# Fitting a nanobody to a STAS domain, one side chain at a time

The chemical problem at this site is that greasy and charged groups sit side by side. Leucines and other nonpolar residues mingle with glutamates, arginines and polar backbone, so a binder has to cover hydrocarbon while compensating any polar group it strips of water. The target is a STAS domain-containing protein from Actinomycetes, and the binder is a 124-residue nanobody. All structures and binding outcomes here come from computation, with nothing measured.

Target sequence: MSEPFPPPQAELCSVRRERQAVRLRGDIDLVNAAEIADRLVAEVEAGAWHLDLSEVDYCGVAGLRALLAACDALRARGGTLRLTCSPSVLRALEICELNRAGLELVAADPAGGEEAGW

Starting nanobody: QVQLVESGGGLVQTGDSLRLSCAASGRTDRILTMGWFRQAPGKERELVAAITTIGGKTYYADFAKGRFTISRDNAKNMLYLRMSSLKPEDTAVYYCAASRTTSGMDDAEAYKYWGQGTQVTVSS

Predicted starting complex, target first:
Amino acid sequence: MSEPFPPPQAELCSVRRERQAVRLRGDIDLVNAAEIADRLVAEVEAGAWHLDLSEVDYCGVAGLRALLAACDALRARGGTLRLTCSPSVLRALEICELNRAGLELVAADPAGGEEAGW
Amino acid sequence: QVQLVESGGGLVQTGDSLRLSCAASGRTDRILTMGWFRQAPGKERELVAAITTIGGKTYYADFAKGRFTISRDNAKNMLYLRMSSLKPEDTAVYYCAASRTTSGMDDAEAYKYWGQGTQVTVSS
Repeated sequence: MSEPFPPPQAELCSVRRERQAVRLRGDIDLVNAAEIADRLVAEVEAGAWHLDLSEVDYCGVAGLRALLAACDALRARGGTLRLTCSPSVLRALEICELNRAGLELVAADPAGGEEAGW
Repeated sequence: QVQLVESGGGLVQTGDSLRLSCAASGRTDRILTMGWFRQAPGKERELVAAITTIGGKTYYADFAKGRFTISRDNAKNMLYLRMSSLKPEDTAVYYCAASRTTSGMDDAEAYKYWGQGTQVTVSS
């Protein structure tokens, strides 16, 4: 029985294209940020304009750089990148005081409606 | 579950200054924009000024530029509107509002949370 490649670092964060959006789940940090950046830039160049980060549990500084690479790629084409952000991504953006032209932020809705009306 | 409570309204004379305050409480960690809107009798609610919670980017309605200043104290979750050179046409109920997005800063429909309002009356 042959073994597949070792799990790629992208298993820390899955990436799926869903129409004009790209959904990420998991962690983005130094070990996978370059691969994530390349993928997001490619998706933006292929027409995506929305990154759904609502299920991103951790985003380090390298992860923020990957998101900014996608933002810059879309801005070069005249567009604005929308980020739907988990609390962890929002904290990272806040700590770095990030204010980049061509970036729109949306706070993710609470999963499962746990905060709704209670 | 965000509560917004305005204060600082009242009756003033033309030319006076006034500072409105808005205290935000509850689950404020997801608020990305805060703003002041106003509504005069028989008119639609209109943006006065807005500010983002990350990066502090401001937006002002044309009538407010040069006379009004929006600011925020992140540590206290307070939003302020300093109004100077007040005119009778500034008479309105002023509302504090909050949004979970940085887009549509001038669009009342983008704001999910609203205070009860504070009356500002400017006499001749």

Numbering runs sequentially along each chain and follows no antibody scheme. Each variant is built on and compared with the parent, meaning the best design so far.

## 1. Arg30Gly

In the nanobody's CDR1, Arg30 lies against the target's Pro87 and Ala107 and hydrogen-bonds to the backbone of Ala108. Computationally, the binder carrying Arg30Gly binds favorably compared with the starting design, and it becomes the parent.

Glycine only grazes Ala107, while the binder's Arg100 now packs against that residue. The long side chain may have cost more in crowding or loop strain than its contacts repaid.

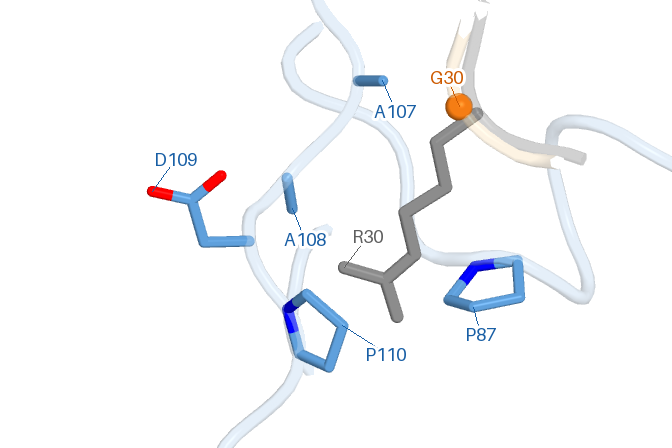
Arg30Gly near target Pro87, Ala107 and Ala108, with the old side chain in gray, the new in orange and target residues in blue. Dashes in these pictures mark polar contacts in a single prediction; the text counts only contacts that most of the models share.

## 2. Arg100Tyr

The binder's Arg100, in CDR3, pairs backbone to backbone with target Ala107, packs against it, and hydrogen-bonds to the Ala108 backbone. The Arg100Tyr variant is predicted to engage the target less strongly than the parent does, so arginine stays.

Tyrosine keeps both interactions with Ala107 but loses the bond to Ala108, which is the likely cost.

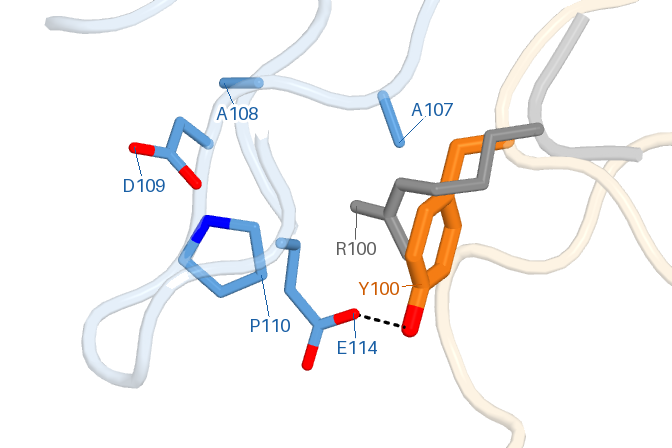
Arg100Tyr beside target Ala107, Ala108 and Asp109.

## 3. Arg100Lys

This edit keeps the positive charge of the arginine that contacts target Ala107 and Ala108. The Arg100Lys form is modelled as gripping less tightly and is set aside.

Lysine holds on to Ala107 and forms a salt bridge with target Asp109, yet it too misses Ala108. Charge alone apparently cannot replace the reach and hydrogen-bonding geometry of a guanidinium group.

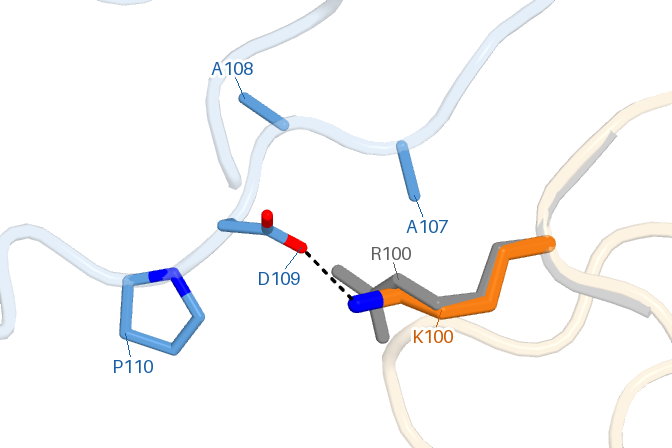
Arg100Lys with target Ala107, Ala108 and Asp109.

## 4. Ile54Tyr

Ile54, in CDR2, rests on Leu93 and Glu94 of a target helix. By calculation, the binder carrying Ile54Tyr binds very unfavorably compared with the parent and is dropped.

Tyrosine retains Glu94 but loses Leu93, and a new hydrogen bond from binder Ser103 to target Glu104 does not make up for it. The large, flat ring probably cannot settle where the compact, branched isoleucine does.

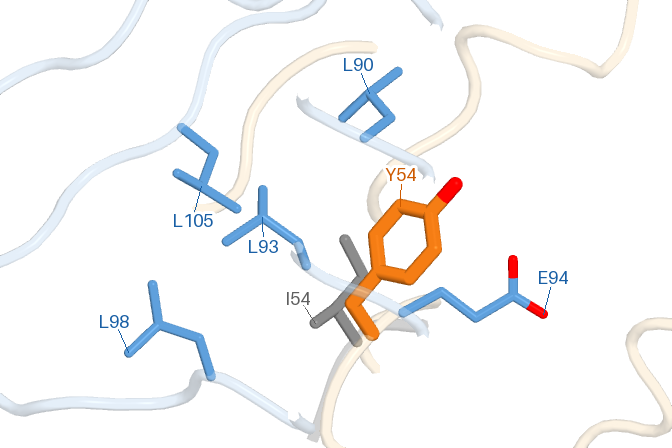
Ile54Tyr near target Leu90, Leu93 and Glu94.

## 5. Ile54Asn

The isoleucine against target Leu93 and Glu94 now gives way to a polar residue of similar size. The Ile54Asn variant is expected to engage the target far less strongly than the parent, which stands.

No reliable bound arrangement emerges, so there are no new contacts to interpret. Plausibly, an amide is a poor partner for leucine, since it gives up water without gaining hydrogen bonds in return.

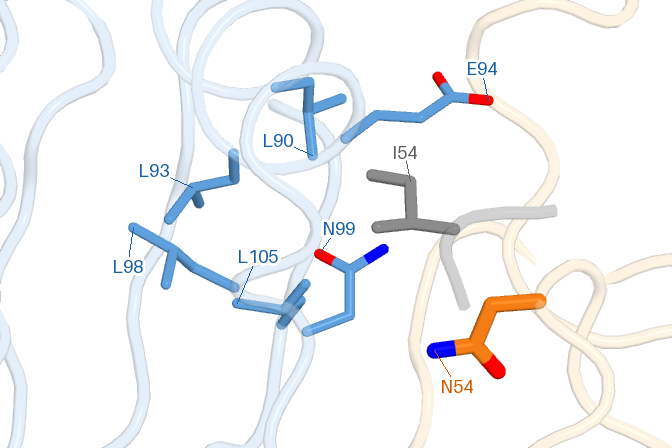
Ile54Asn with target Leu93, Glu94 and Leu98.

## 6. Arg100Asp

This edit reverses the charge at binder position 100, where arginine contacts target Ala107 and the Ala108 backbone. The Arg100Asp form has a weaker predicted grip and is not kept.

The backbone pairing with Ala107 survives, but the packing and the Ala108 bond are gone. Aspartate also brings its negative charge close to target Asp109, probably adding repulsion to those losses.

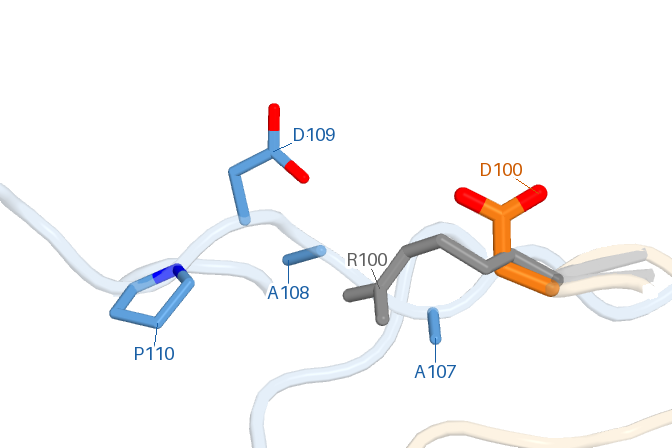
Arg100Asp alongside target Ala107, Ala108 and Asp109.

## 7. Arg27Ser

Arg27, in CDR1, leans on Pro110 in a target loop. Computationally, the binder carrying Arg27Ser binds comparably to the parent, which remains in place.

Serine makes no consistent contact with the target, suggesting that the arginine's contact with the proline is worth little.

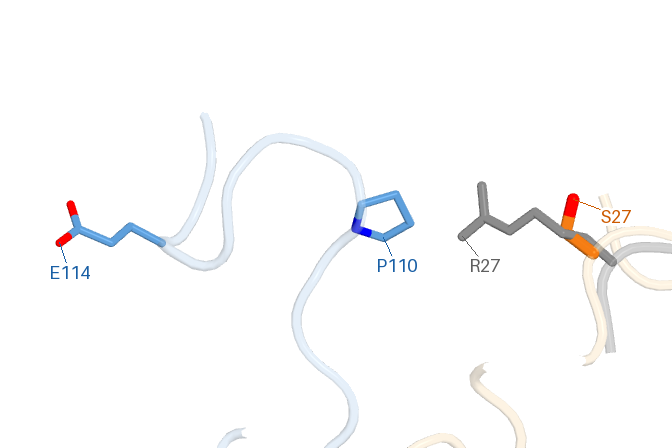
Arg27Ser near target Pro110 and Glu114.

## 8. Ile54Gly

Here the binder's Ile54 loses the entire side chain that meets target Leu93 and Glu94. The Ile54Gly variant is predicted to engage less strongly than the parent and goes no further.

Glycine just brushes the target's Asn99 and Arg100. Elsewhere, binder Leu32 loses target Leu90, while binder Thr102 gains a hydrogen bond to the target's Leu103 backbone. The penalty is milder than with tyrosine or asparagine, perhaps because an empty space is easier to tolerate than a mismatched group.

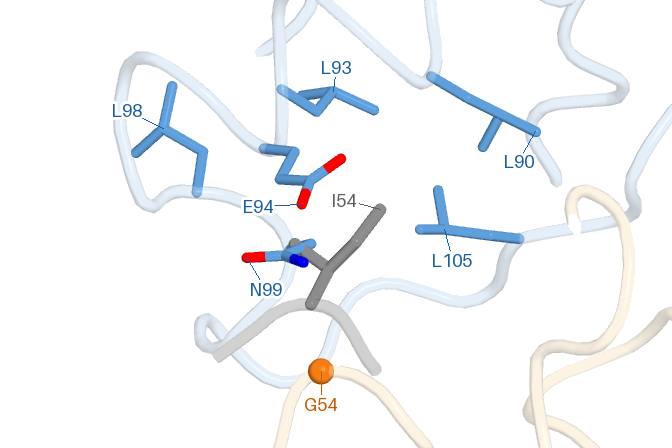
Ile54Gly with target Leu90, Leu93, Glu94 and Asn99.

## 9. Arg100Phe

A nonpolar ring replaces the binder arginine that packs on target Ala107 and bonds to Ala108. In the model, the Arg100Phe form grips less tightly, so the parent is unchanged.

Like tyrosine, phenylalanine preserves the Ala107 interactions. All the replacements tried here keep the backbone pairing and lose the Ala108 hydrogen bond, which points to that bond as arginine's particular contribution.

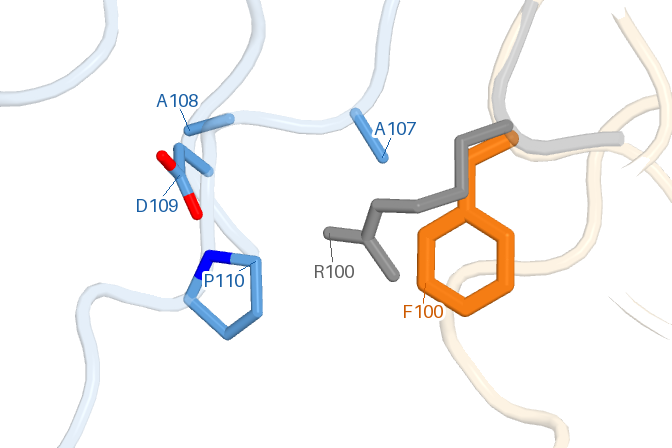
Arg100Phe next to target Ala107, Ala108 and Asp109.

## 10. Gly30Asn

The parent's Gly30 makes only glancing contact with target Ala107. The binder carrying Gly30Asn is computed to bind unfavorably compared with the parent, and glycine is retained.

Asparagine packs against Ala107, and binder Arg100 picks up contact with target Asp109. These gains do not explain the decline. CDR1 may need a backbone shape that glycine adopts more easily.

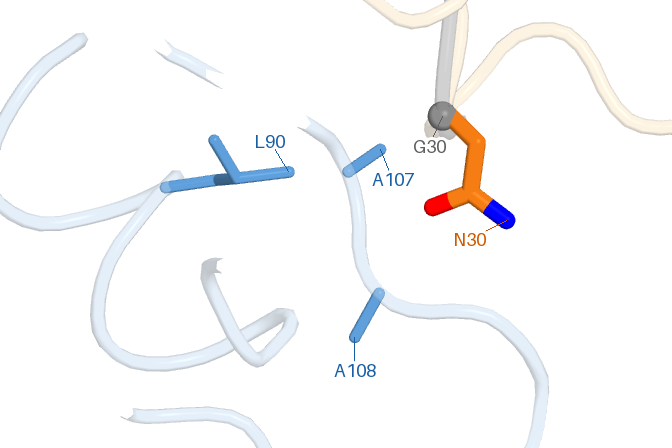
Gly30Asn near target Leu90, Ala107 and Ala108.

## 11. Ser103Gly

The binder's Ser103, in CDR3, sits against Glu104 of a target strand. The Ser103Gly variant is predicted to engage the target more strongly than the parent, and it becomes the new parent.

Glycine hardly reaches Glu104, so added contact cannot account for the gain. One possibility is that a freer backbone helps the neighboring binder residues Thr101 and Thr102 lie along the strand.

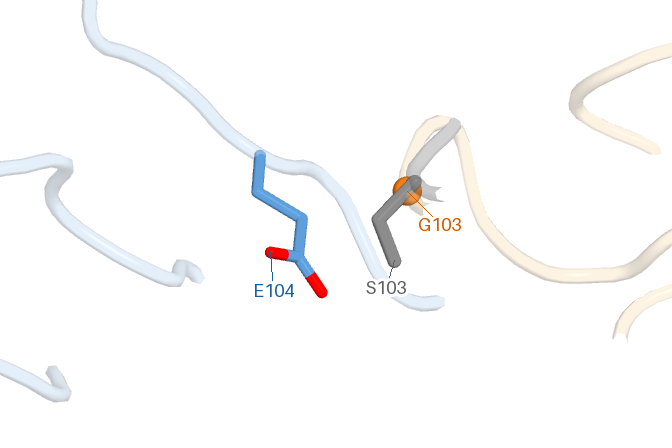
Ser103Gly beside target Glu104.

## 12. Lys57Tyr

Lys57, in CDR2, lightly touches Asn99 in a target loop. The Lys57Tyr form is expected to grip about as tightly as the parent, and the edit is not adopted.

Tyrosine packs against Asn99 and hydrogen-bonds to its backbone. Binder Ile54 also gains contact with target Glu97 and a backbone hydrogen bond to Asn99. The extra contacts bring no clear benefit, perhaps because they barely repay the cost of displacing water.

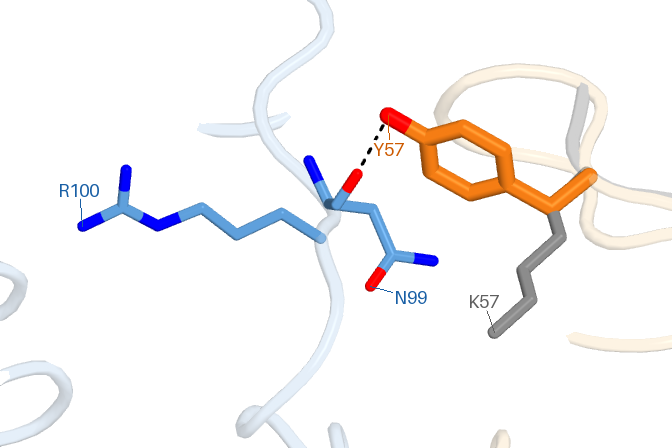
Lys57Tyr with the target's Asn99 and Arg100.

## 13. Arg27Asn

In the current parent, Arg27 only skims target Pro110. Computationally, the binder carrying Arg27Asn binds comparably, so the parent stays.

Asparagine, like serine, finds no lasting partner on the target. Both results suggest that this position is peripheral to the interface.

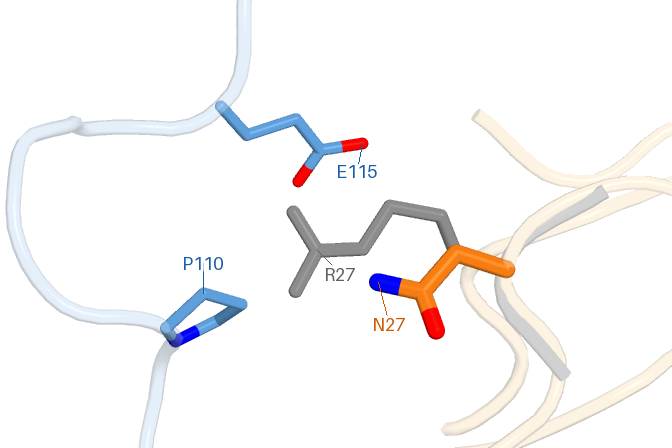
Arg27Asn near target Pro110 and Glu115.

## 14. Asp29Leu

Asp29, in CDR1, makes marginal contact with target Leu90. The Asp29Leu variant is modelled as engaging the target more strongly than the parent and is carried forward.

Leucine nestles against the target's Pro87, Arg91 and Trp118, and binder Ile54 gains contact with target Glu97. Proline and tryptophan rings, like the aliphatic stem of arginine, offer nonpolar surface that likely suits leucine better than a carboxylate.

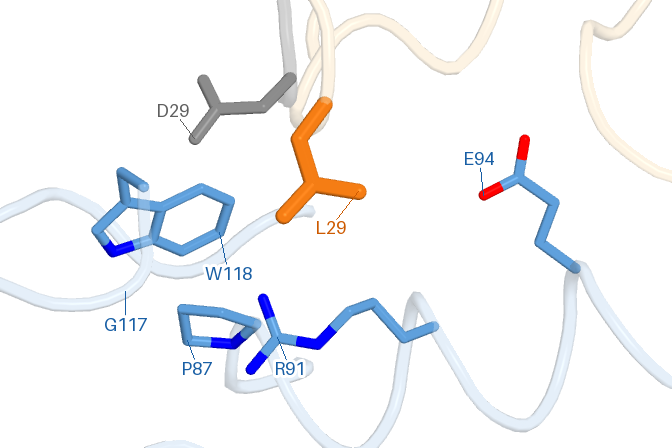
Asp29Leu among target Pro87, Arg91 and Trp118.

## 15. Lys57Pro

With Leu29 in place, the binder's Lys57 both packs against and hydrogen-bonds to target Asn99. The Lys57Pro form is predicted to grip far less tightly and is discarded.

Proline has no stable target contact, and the disturbance spreads. Binder Ile54 trades target Leu93 and Glu97 for Leu105, and binder Leu29 loses target Arg91. Since tyrosine is tolerated here, losing the charge is an unlikely cause. Proline's rigid ring and missing backbone NH more probably distort CDR2.

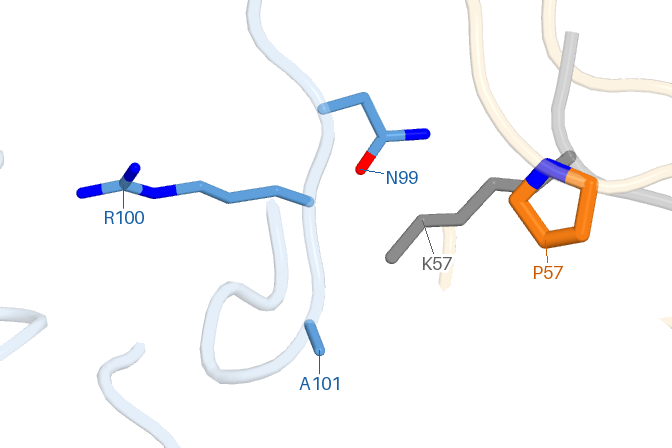
Lys57Pro near the target's Asn99, Arg100 and Ala101.

## 16. Gly30Tyr

The binder's Gly30 now lies just within reach of target Leu90, Ala107 and Trp118. By calculation, the binder carrying Gly30Tyr binds unfavorably compared with the parent, so glycine stays.

Tyrosine packs on the target's Pro87, Ala107 and Pro110, and binder Arg100 adds a hydrogen bond to the Ala107 backbone. However, binder Leu29 loses target Trp118 and picks up Leu90. Arginine, asparagine and tyrosine all trail glycine here, which suggests that these side chains interfere with how CDR1 sits.

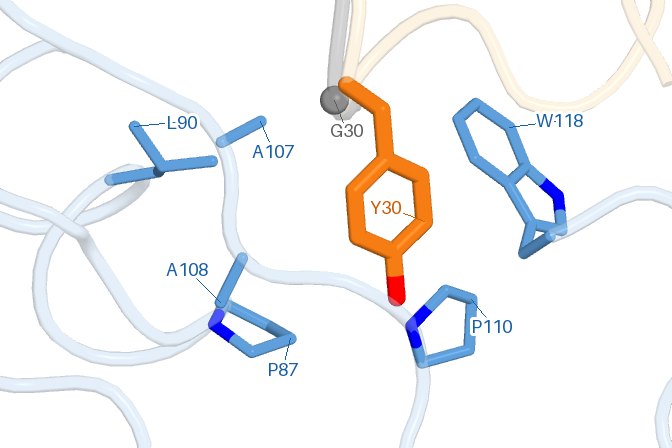
Gly30Tyr among target Pro87, Ala107, Pro110 and Trp118.

## What this target wants from a binder

The best design overall is variant 14, carrying Asp29Leu+Arg30Gly+Ser103Gly. It is predicted to bind far better than the starting nanobody, with a confidently modelled interface.

Final sequence: QVQLVESGGGLVQTGDSLRLSCAASGRTLGILTMGWFRQAPGKERELVAAITTIGGKTYYADFAKGRFTISRDNAKNMLYLRMSSLKPEDTAVYYCAASRTTGGMDDAEAYKYWGQGTQVTVSS

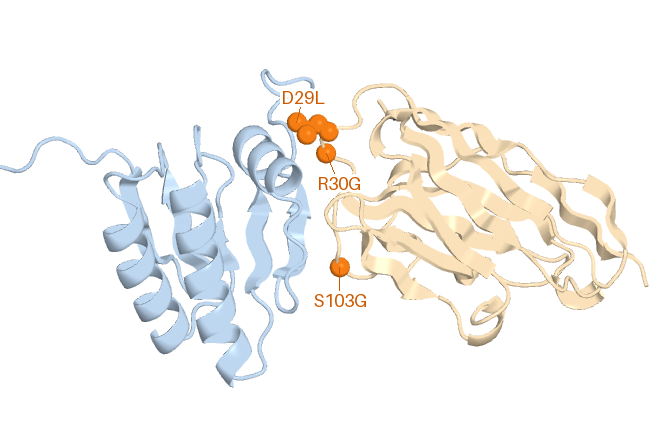
The final complex, with the target in pale blue, the binder in pale orange and the side chains that differ from the start as orange spheres.

The predictions favor aliphatic side chains on the target's helical face: binder Leu29 against Pro87, Arg91 and Trp118, and binder Ile54 against Leu93, Glu94 and Glu97. Binder Leu32, never varied, bridges target Leu90 and the strand from Leu105 to Ala107.

Along that strand, CDR3 supplies hydrogen bonds. Binder Thr101 and Thr102, also untested, bond to the target's Leu105 backbone. Binder position 100 pairs with Ala107 and does best with arginine, which also reaches the Ala108 backbone.

Glycine is favored at binder positions 30 and 103, even though it touches less of the target. Position 57 accepts lysine or tyrosine beside target Asn99. Position 27 tolerates small polar residues, although its arginine forms a salt bridge with target Glu114 in the final model.

The predictions argue most strongly against tyrosine or asparagine at binder position 54 and proline at 57. They also disfavor emptying position 54, replacing the binder's Arg100, or adding bulk at 30.